Q: What are we starting from?

A: A nanobody and its target, a KH domain-containing protein from unclassified Caldilineaceae. Structures and outcomes here are all computed, with each effect inferred by comparing predicted interfaces rather than measured.

Target: MSKHDVDSTIDRIGQLVTWVASTLAQHPDDVEVEAHQYDQDLEFNLLVHQEDMKFIIGRNGDNIRALRALVKASSTNPHAHVALHVDSWQEIGDGLTPTERGQDGQA

Starting nanobody: QVQLQESGGGLVQPGGSLRLSCTASESINSFDYVGWYRQISGKERELVARINIRTDTTDYSDSVKGRFTITRDNTKNTVYLQMNSLKRGDTAVYYCNASVIRGDIEVHIWGQGTQVTVSS

Q: How does the nanobody sit?

A: Numbering runs sequentially along each chain, not by an antibody scheme. The binder's CDR3 lies along a target strand, with E106, H108 and framework W110 making backbone hydrogen bonds to V33, A35 and Q37. Against the neighbouring target helix, binder I105 and V107 touch G14 and I10, and R102 forms salt bridges with D7 and D11. In the binder's framework, Q1 and V2 hydrogen-bond to target D39 and Q37, while E26 in CDR1 pairs with target K3.

Q: Binder G103 has no stable contact, and E106 sits near the like-charged target E34. What happens to binding in the G103→N, E106→R mutant?

A: It likely goes up. N103 hydrogen-bonds to target D11, while R106 rests against E34 and keeps the backbone bond to A35. The added bond and the relief of charge repulsion could both help, though their shares are unknown. This mutant becomes the parent, the best design so far, on which further substitutions are made.

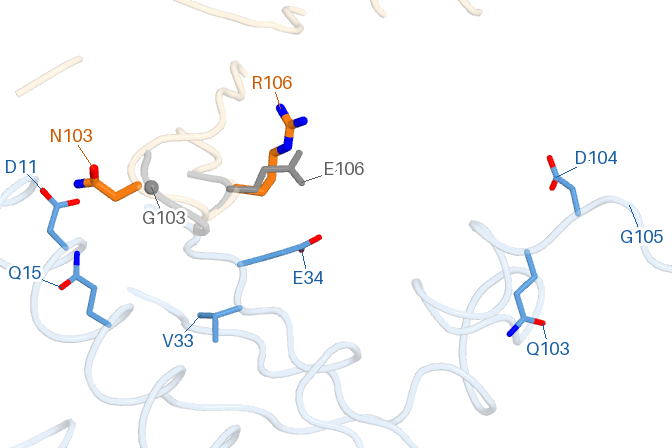
E106→R and G103→N near target D11, Q15, V33 and E34, with old side chains gray, new ones orange and target residues blue. Throughout, dashed lines are the polar contacts of just the one model drawn; the text goes by what most predictions agree on, which may be fewer bonds.

Q: Binder V100 makes no consistent contact with the target. Does V100→Y weaken binding?

A: No, it is predicted to strengthen it. Y100 only grazes target D7, but binder V2 now touches K3 and R102 packs against D11. The tyrosine may help indirectly, by settling its neighbours. The parent now carries N103, R106 and Y100.

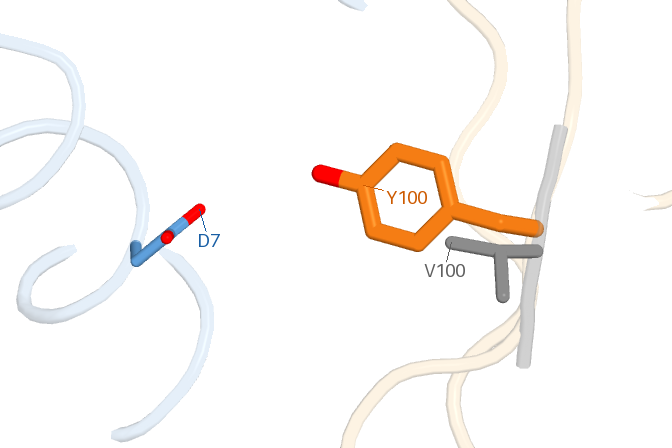
V100→Y with target D7.

Q: Binder I109 rests on target Q37. If we make I109→Y, do we lose affinity?

A: Yes, predicted affinity falls. Y109 still touches Q37, but binder V2 loses its backbone bond to Q37 and its contact with K3. The ring may crowd the nanobody's N-terminus. The parent keeps I109.

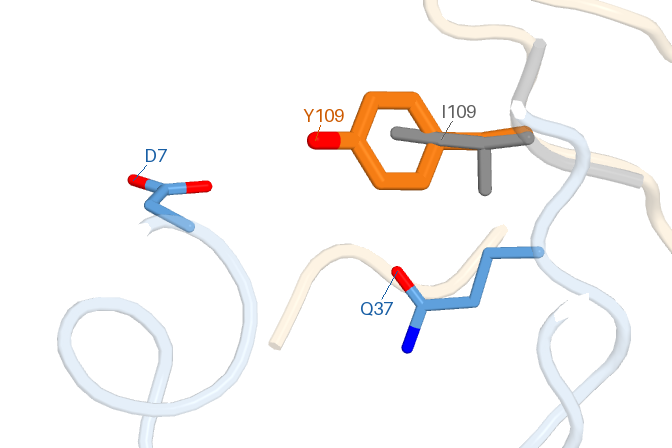
I109→Y with target D7 and Q37.

Q: Binder I105 touches target I10, G14 and E34, and I109 touches Q37. What happens to binding with I105→T and I109→L together?

A: It likely goes down. T105 touches V33 and E34 but leaves the helix. L109 stays on Q37, yet binder V2 loses its bond there. Reduced hydrophobic cover of the helix or the altered shape at 109 could be responsible.

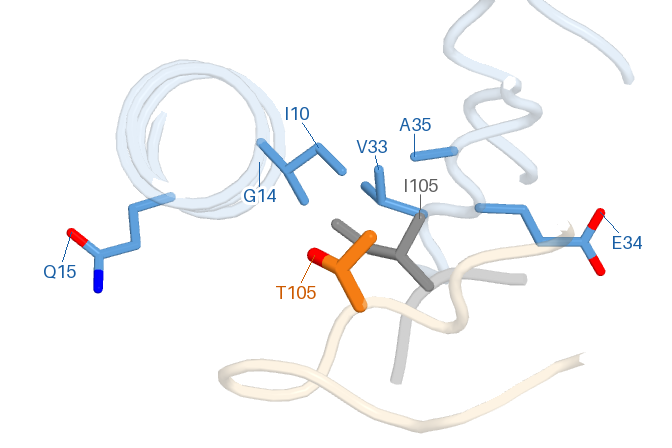
I105→T with target I10, G14, V33 and E34.

Q: Does I109→V, shortening that same side chain on target Q37, weaken binding?

A: No, modelled binding looks about the same, and the parent stays. V109 touches Q37 and binder V2 keeps its backbone bond, suggesting that a compact, beta-branched residue suits this strand position. Some contacts disappear without evident cost, including the salt bridge from binder R102 to target D7.

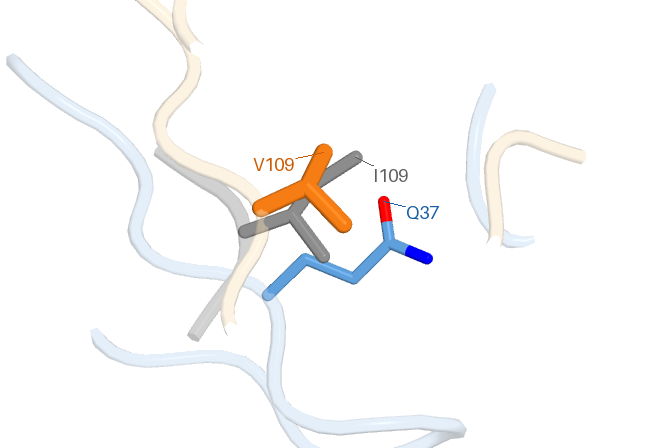
I109→V with target Q37.

Q: Binder R102 pairs with target D7 and D11, and I109 lies on Q37. If we make R102→N and I109→W, do we lose affinity?

A: Yes, affinity is expected to fall, and the nanobody shifts position. N102 hydrogen-bonds to the D7 backbone but cannot form salt bridges. W109 reaches target V6 as well as Q37, while binder V2 again loses its bond. Lost charge and added bulk are both plausible causes.

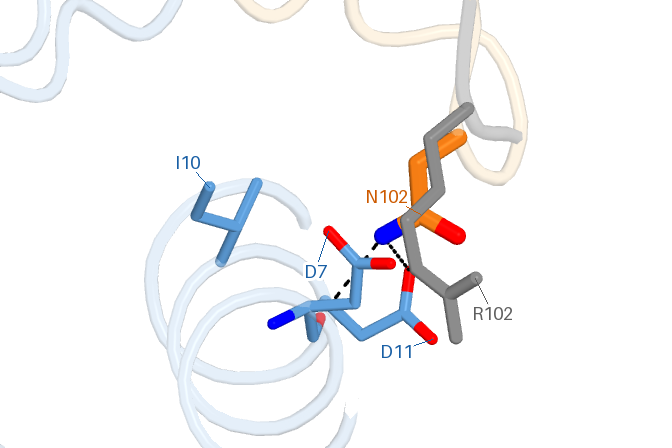
R102→N with target D7, I10 and D11.

Q: Besides R102 on those aspartates, the binder has V107 against target I10. What happens to binding in the R102→K, V107→F mutant?

A: It likely drops sharply. The pose moves, and K102 keeps a salt bridge only with D11, also bonding to the backbone of target H4 and V6. F107 spreads across I10, D11 and A35, and binder N103 loses its bond to D11. The ring may be too large for the space between helix and strand, although lysine could share the blame.

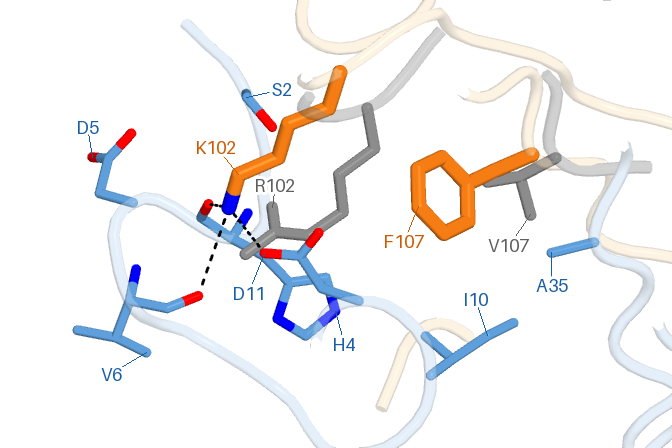
R102→K and V107→F with target H4, V6, I10, D11 and A35.

Q: Binder Y100 brushes target D7, and N103 hydrogen-bonds to D11. Do Y100→K and N103→D together weaken binding?

A: Yes, in the prediction they do. K100 finds no lasting partner, and D103 puts a negative charge beside D11 in place of the hydrogen bond. Repulsion is a reasonable explanation, but removing the tyrosine may also matter.

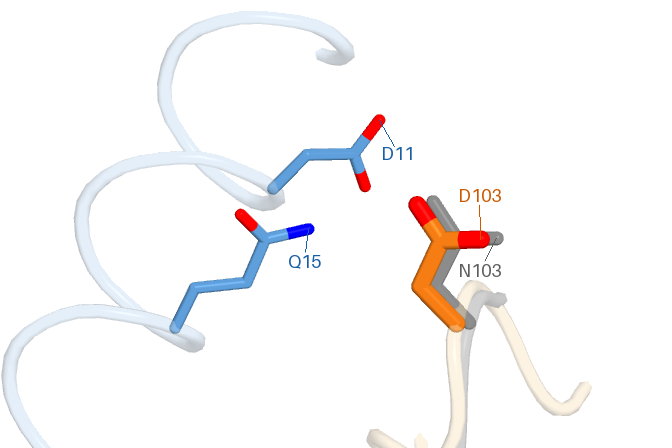
N103→D with target D11 and Q15.

Q: If we make Y100→W alone, replacing the ring that skims target D7, do we lose affinity?

A: Yes, computed affinity falls. W100 has no stable target contact, and the bonds from binder V2 to Q37 and from R102 to D7 disappear. The larger ring perhaps unsettles its neighbours.

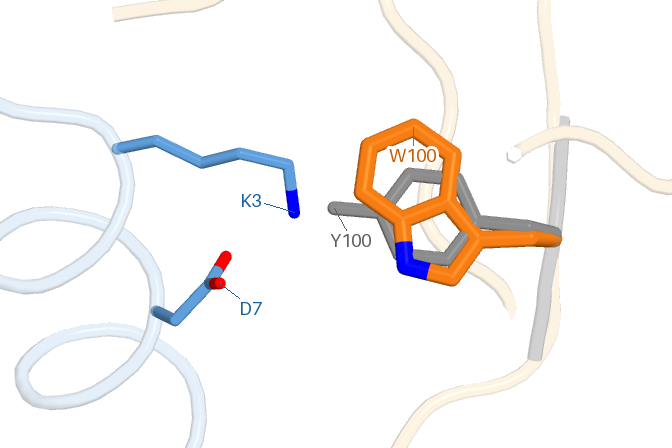
Y100→W with target K3 and D7.

Q: Binder H108 lies against target H36 and makes backbone bonds with A35 and Q37. What happens to binding in the H108→E mutant?

A: It likely goes down. E108 preserves those contacts, so they don't explain the result, though binder R102 loses its salt bridge to D7. An added negative charge may be unwelcome on this acidic target surface.

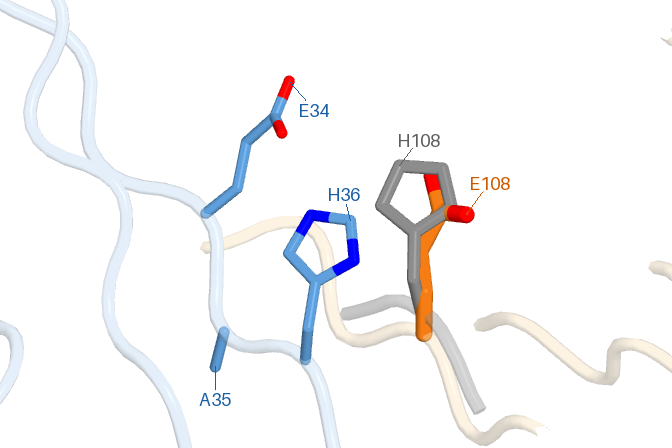
H108→E with target E34, A35 and H36.

Q: In the parent, binder R106 holds target A35 through its backbone. Does R106→Y weaken binding?

A: Yes, it is predicted to. Y106 keeps that bond, adds one to V33 and lies against E32 and E34, while binder R102 loses its salt bridge to D7. A positive charge near these glutamates may be worth more than the extra packing.

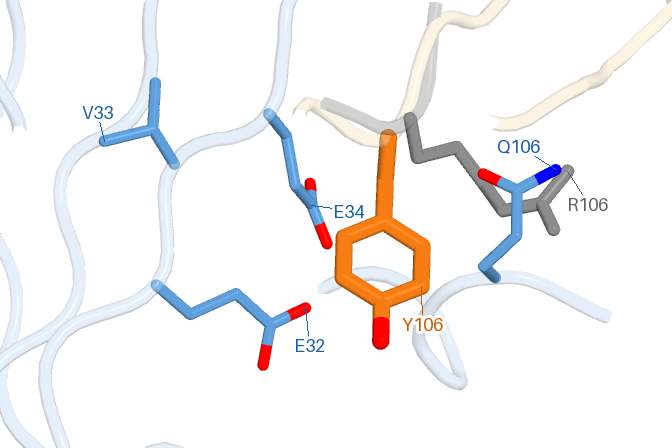
R106→Y with target E32, V33 and E34.

Q: Binder Y100 lightly touches target D7, and H108 lies on H36 while pairing with the strand. If we make Y100→F and H108→D, do we lose affinity?

A: Yes, modelled affinity falls, and the nanobody sits differently. F100 has no consistent contact. D108 retains the histidine's contacts, but binder W110 no longer packs against H36. The acid at 108 fits the result with glutamate, though the missing tyrosine hydroxyl could contribute.

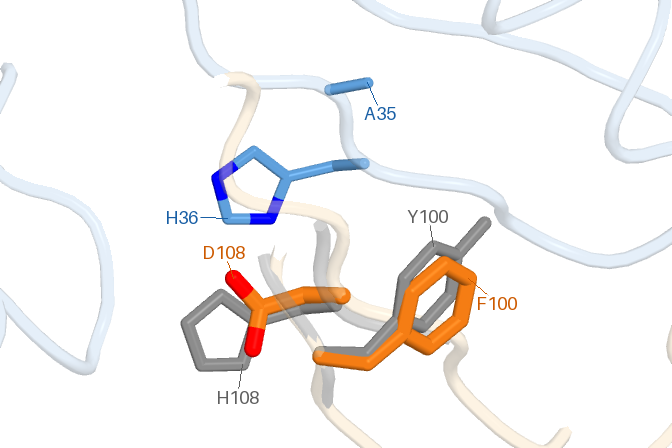
H108→D and Y100→F with target A35 and H36, the old binder laid onto the new pose.

Q: Back to binder R102, paired with target D7 and D11, and V107, on I10. What happens to binding with R102→K and V107→W?

A: It likely falls a long way. K102 hardly reaches either aspartate, W107 touches D7 and I10, and binder V2 loses its hold on K3 and Q37. Both mutants with a ring at 107 also carry K102, so crowding cannot be separated from the loss of arginine.

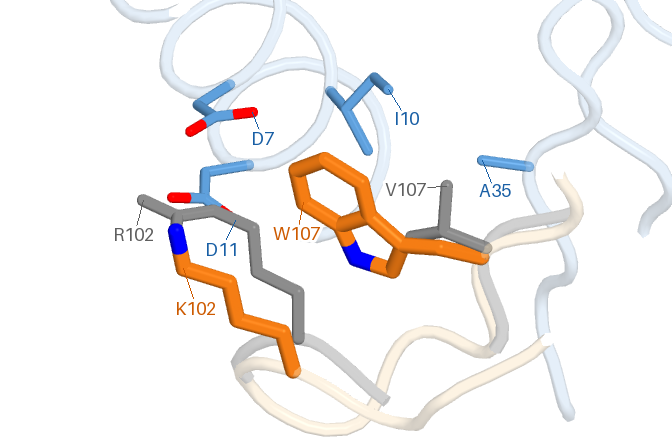
V107→W and R102→K with target D7, I10, D11 and A35.

Q: Binder N103 bonds to target D11, and I105 sits against I10, G14 and E34. Do N103→Y and I105→L together weaken binding?

A: Yes, and the predicted loss is large. Y103 gives up D11 to rest on Q15, while L105 keeps I10 and G14 but trades E34 for V33. Binder R102 also loses its salt bridge to D7. The weakened polar grip on the helix may be responsible, but neither substitution is tested alone.

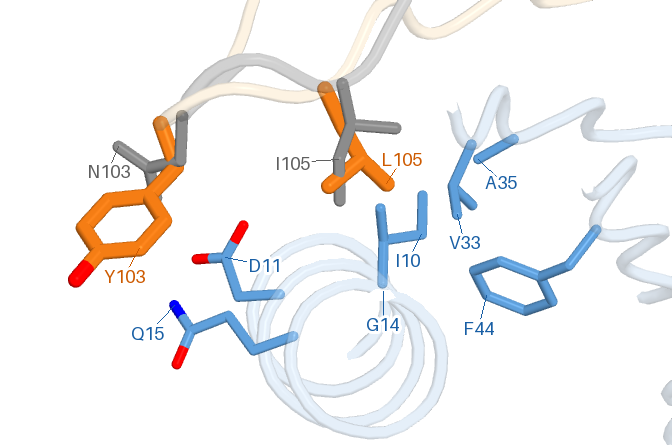
I105→L and N103→Y with target I10, D11, G14, Q15 and V33.

Q: Binder R106 has its backbone bond to target A35. If we make R106→I, do we lose affinity?

A: Yes, affinity is expected to drop. I106 keeps the bond, and binder Y100 gains a hydrogen bond to D7 as R102 loses its salt bridge there. As with tyrosine, removing positive charge near target E34 is a plausible cause.

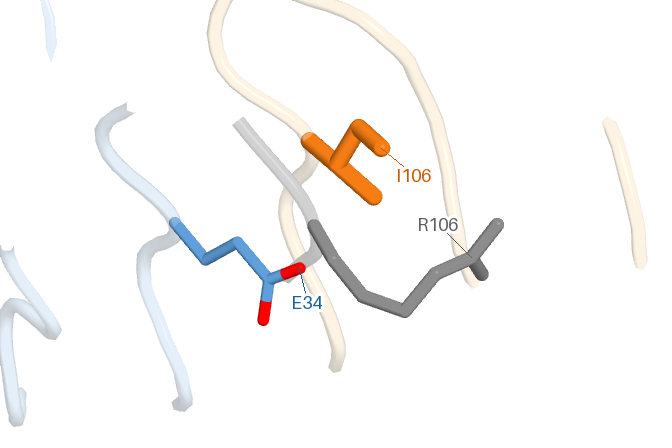
R106→I with target E34.

Q: Binder Y100 sits at the fringe of target D7. What happens to binding in the Y100→E mutant?

A: It likely goes down. E100 makes no stable contact, and the packing that arrived with tyrosine, binder V2 on K3 and R102 on D11, disappears. That supports an indirect role for tyrosine, and an acid may also be a poor neighbour for D7.

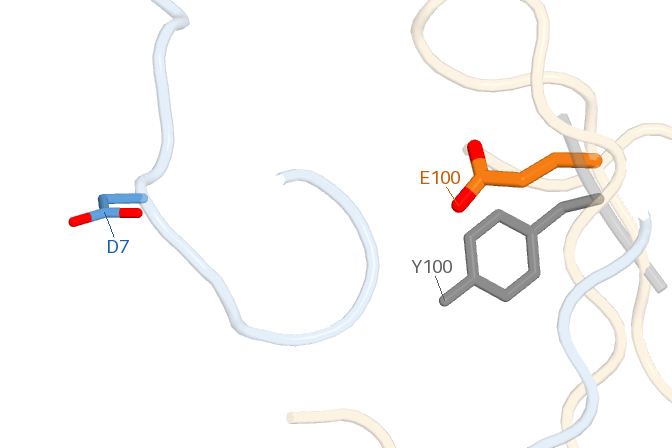
Y100→E with target D7.

Q: Which design is best overall?

A: The parent carrying V100→Y, G103→N and E106→R. It is predicted to bind far better than the starting nanobody, with a confidently modelled interface.

Final nanobody: QVQLQESGGGLVQPGGSLRLSCTASESINSFDYVGWYRQISGKERELVARINIRTDTTDYSDSVKGRFTITRDNTKNTVYLQMNSLKRGDTAVYYCNASYIRNDIRVHIWGQGTQVTVSS

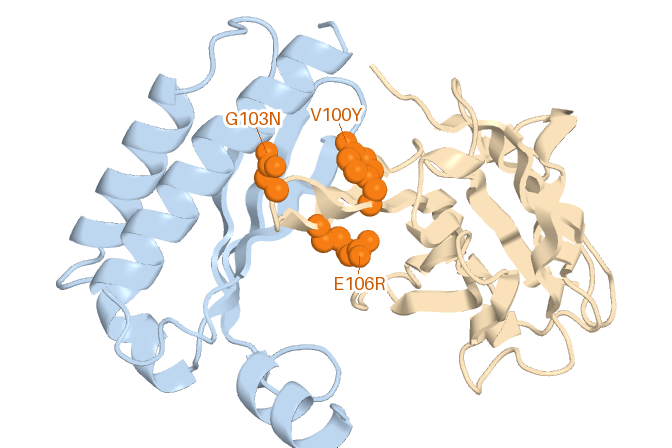
The whole final complex, with the target pale blue, the binder pale orange and side chains that differ from the start shown as orange spheres.

Q: What does this target want from a binder?

A: The predictions favor a binder strand whose backbone pairs with target A35 and Q37 through positions 106, 108 and 110, with W110 against H36 and Y38. They also favor positive or neutral polar groups facing the target's acids: binder R102 at D7 and D11, N103 at D11, and R106 near E34. Tyrosine does best among the residues tried at 100, despite little direct contact.

Compact, beta-branched hydrophobic residues appear to suit the rest: binder I105 and V107 against target I10, and isoleucine or valine at 109 against Q37. The predictions discourage acids at 100, 103 and 108, large rings at 107 and 109, and replacing either arginine. The evidence at 102, 103, 105 and 107 comes only from paired substitutions, so those preferences are less certain.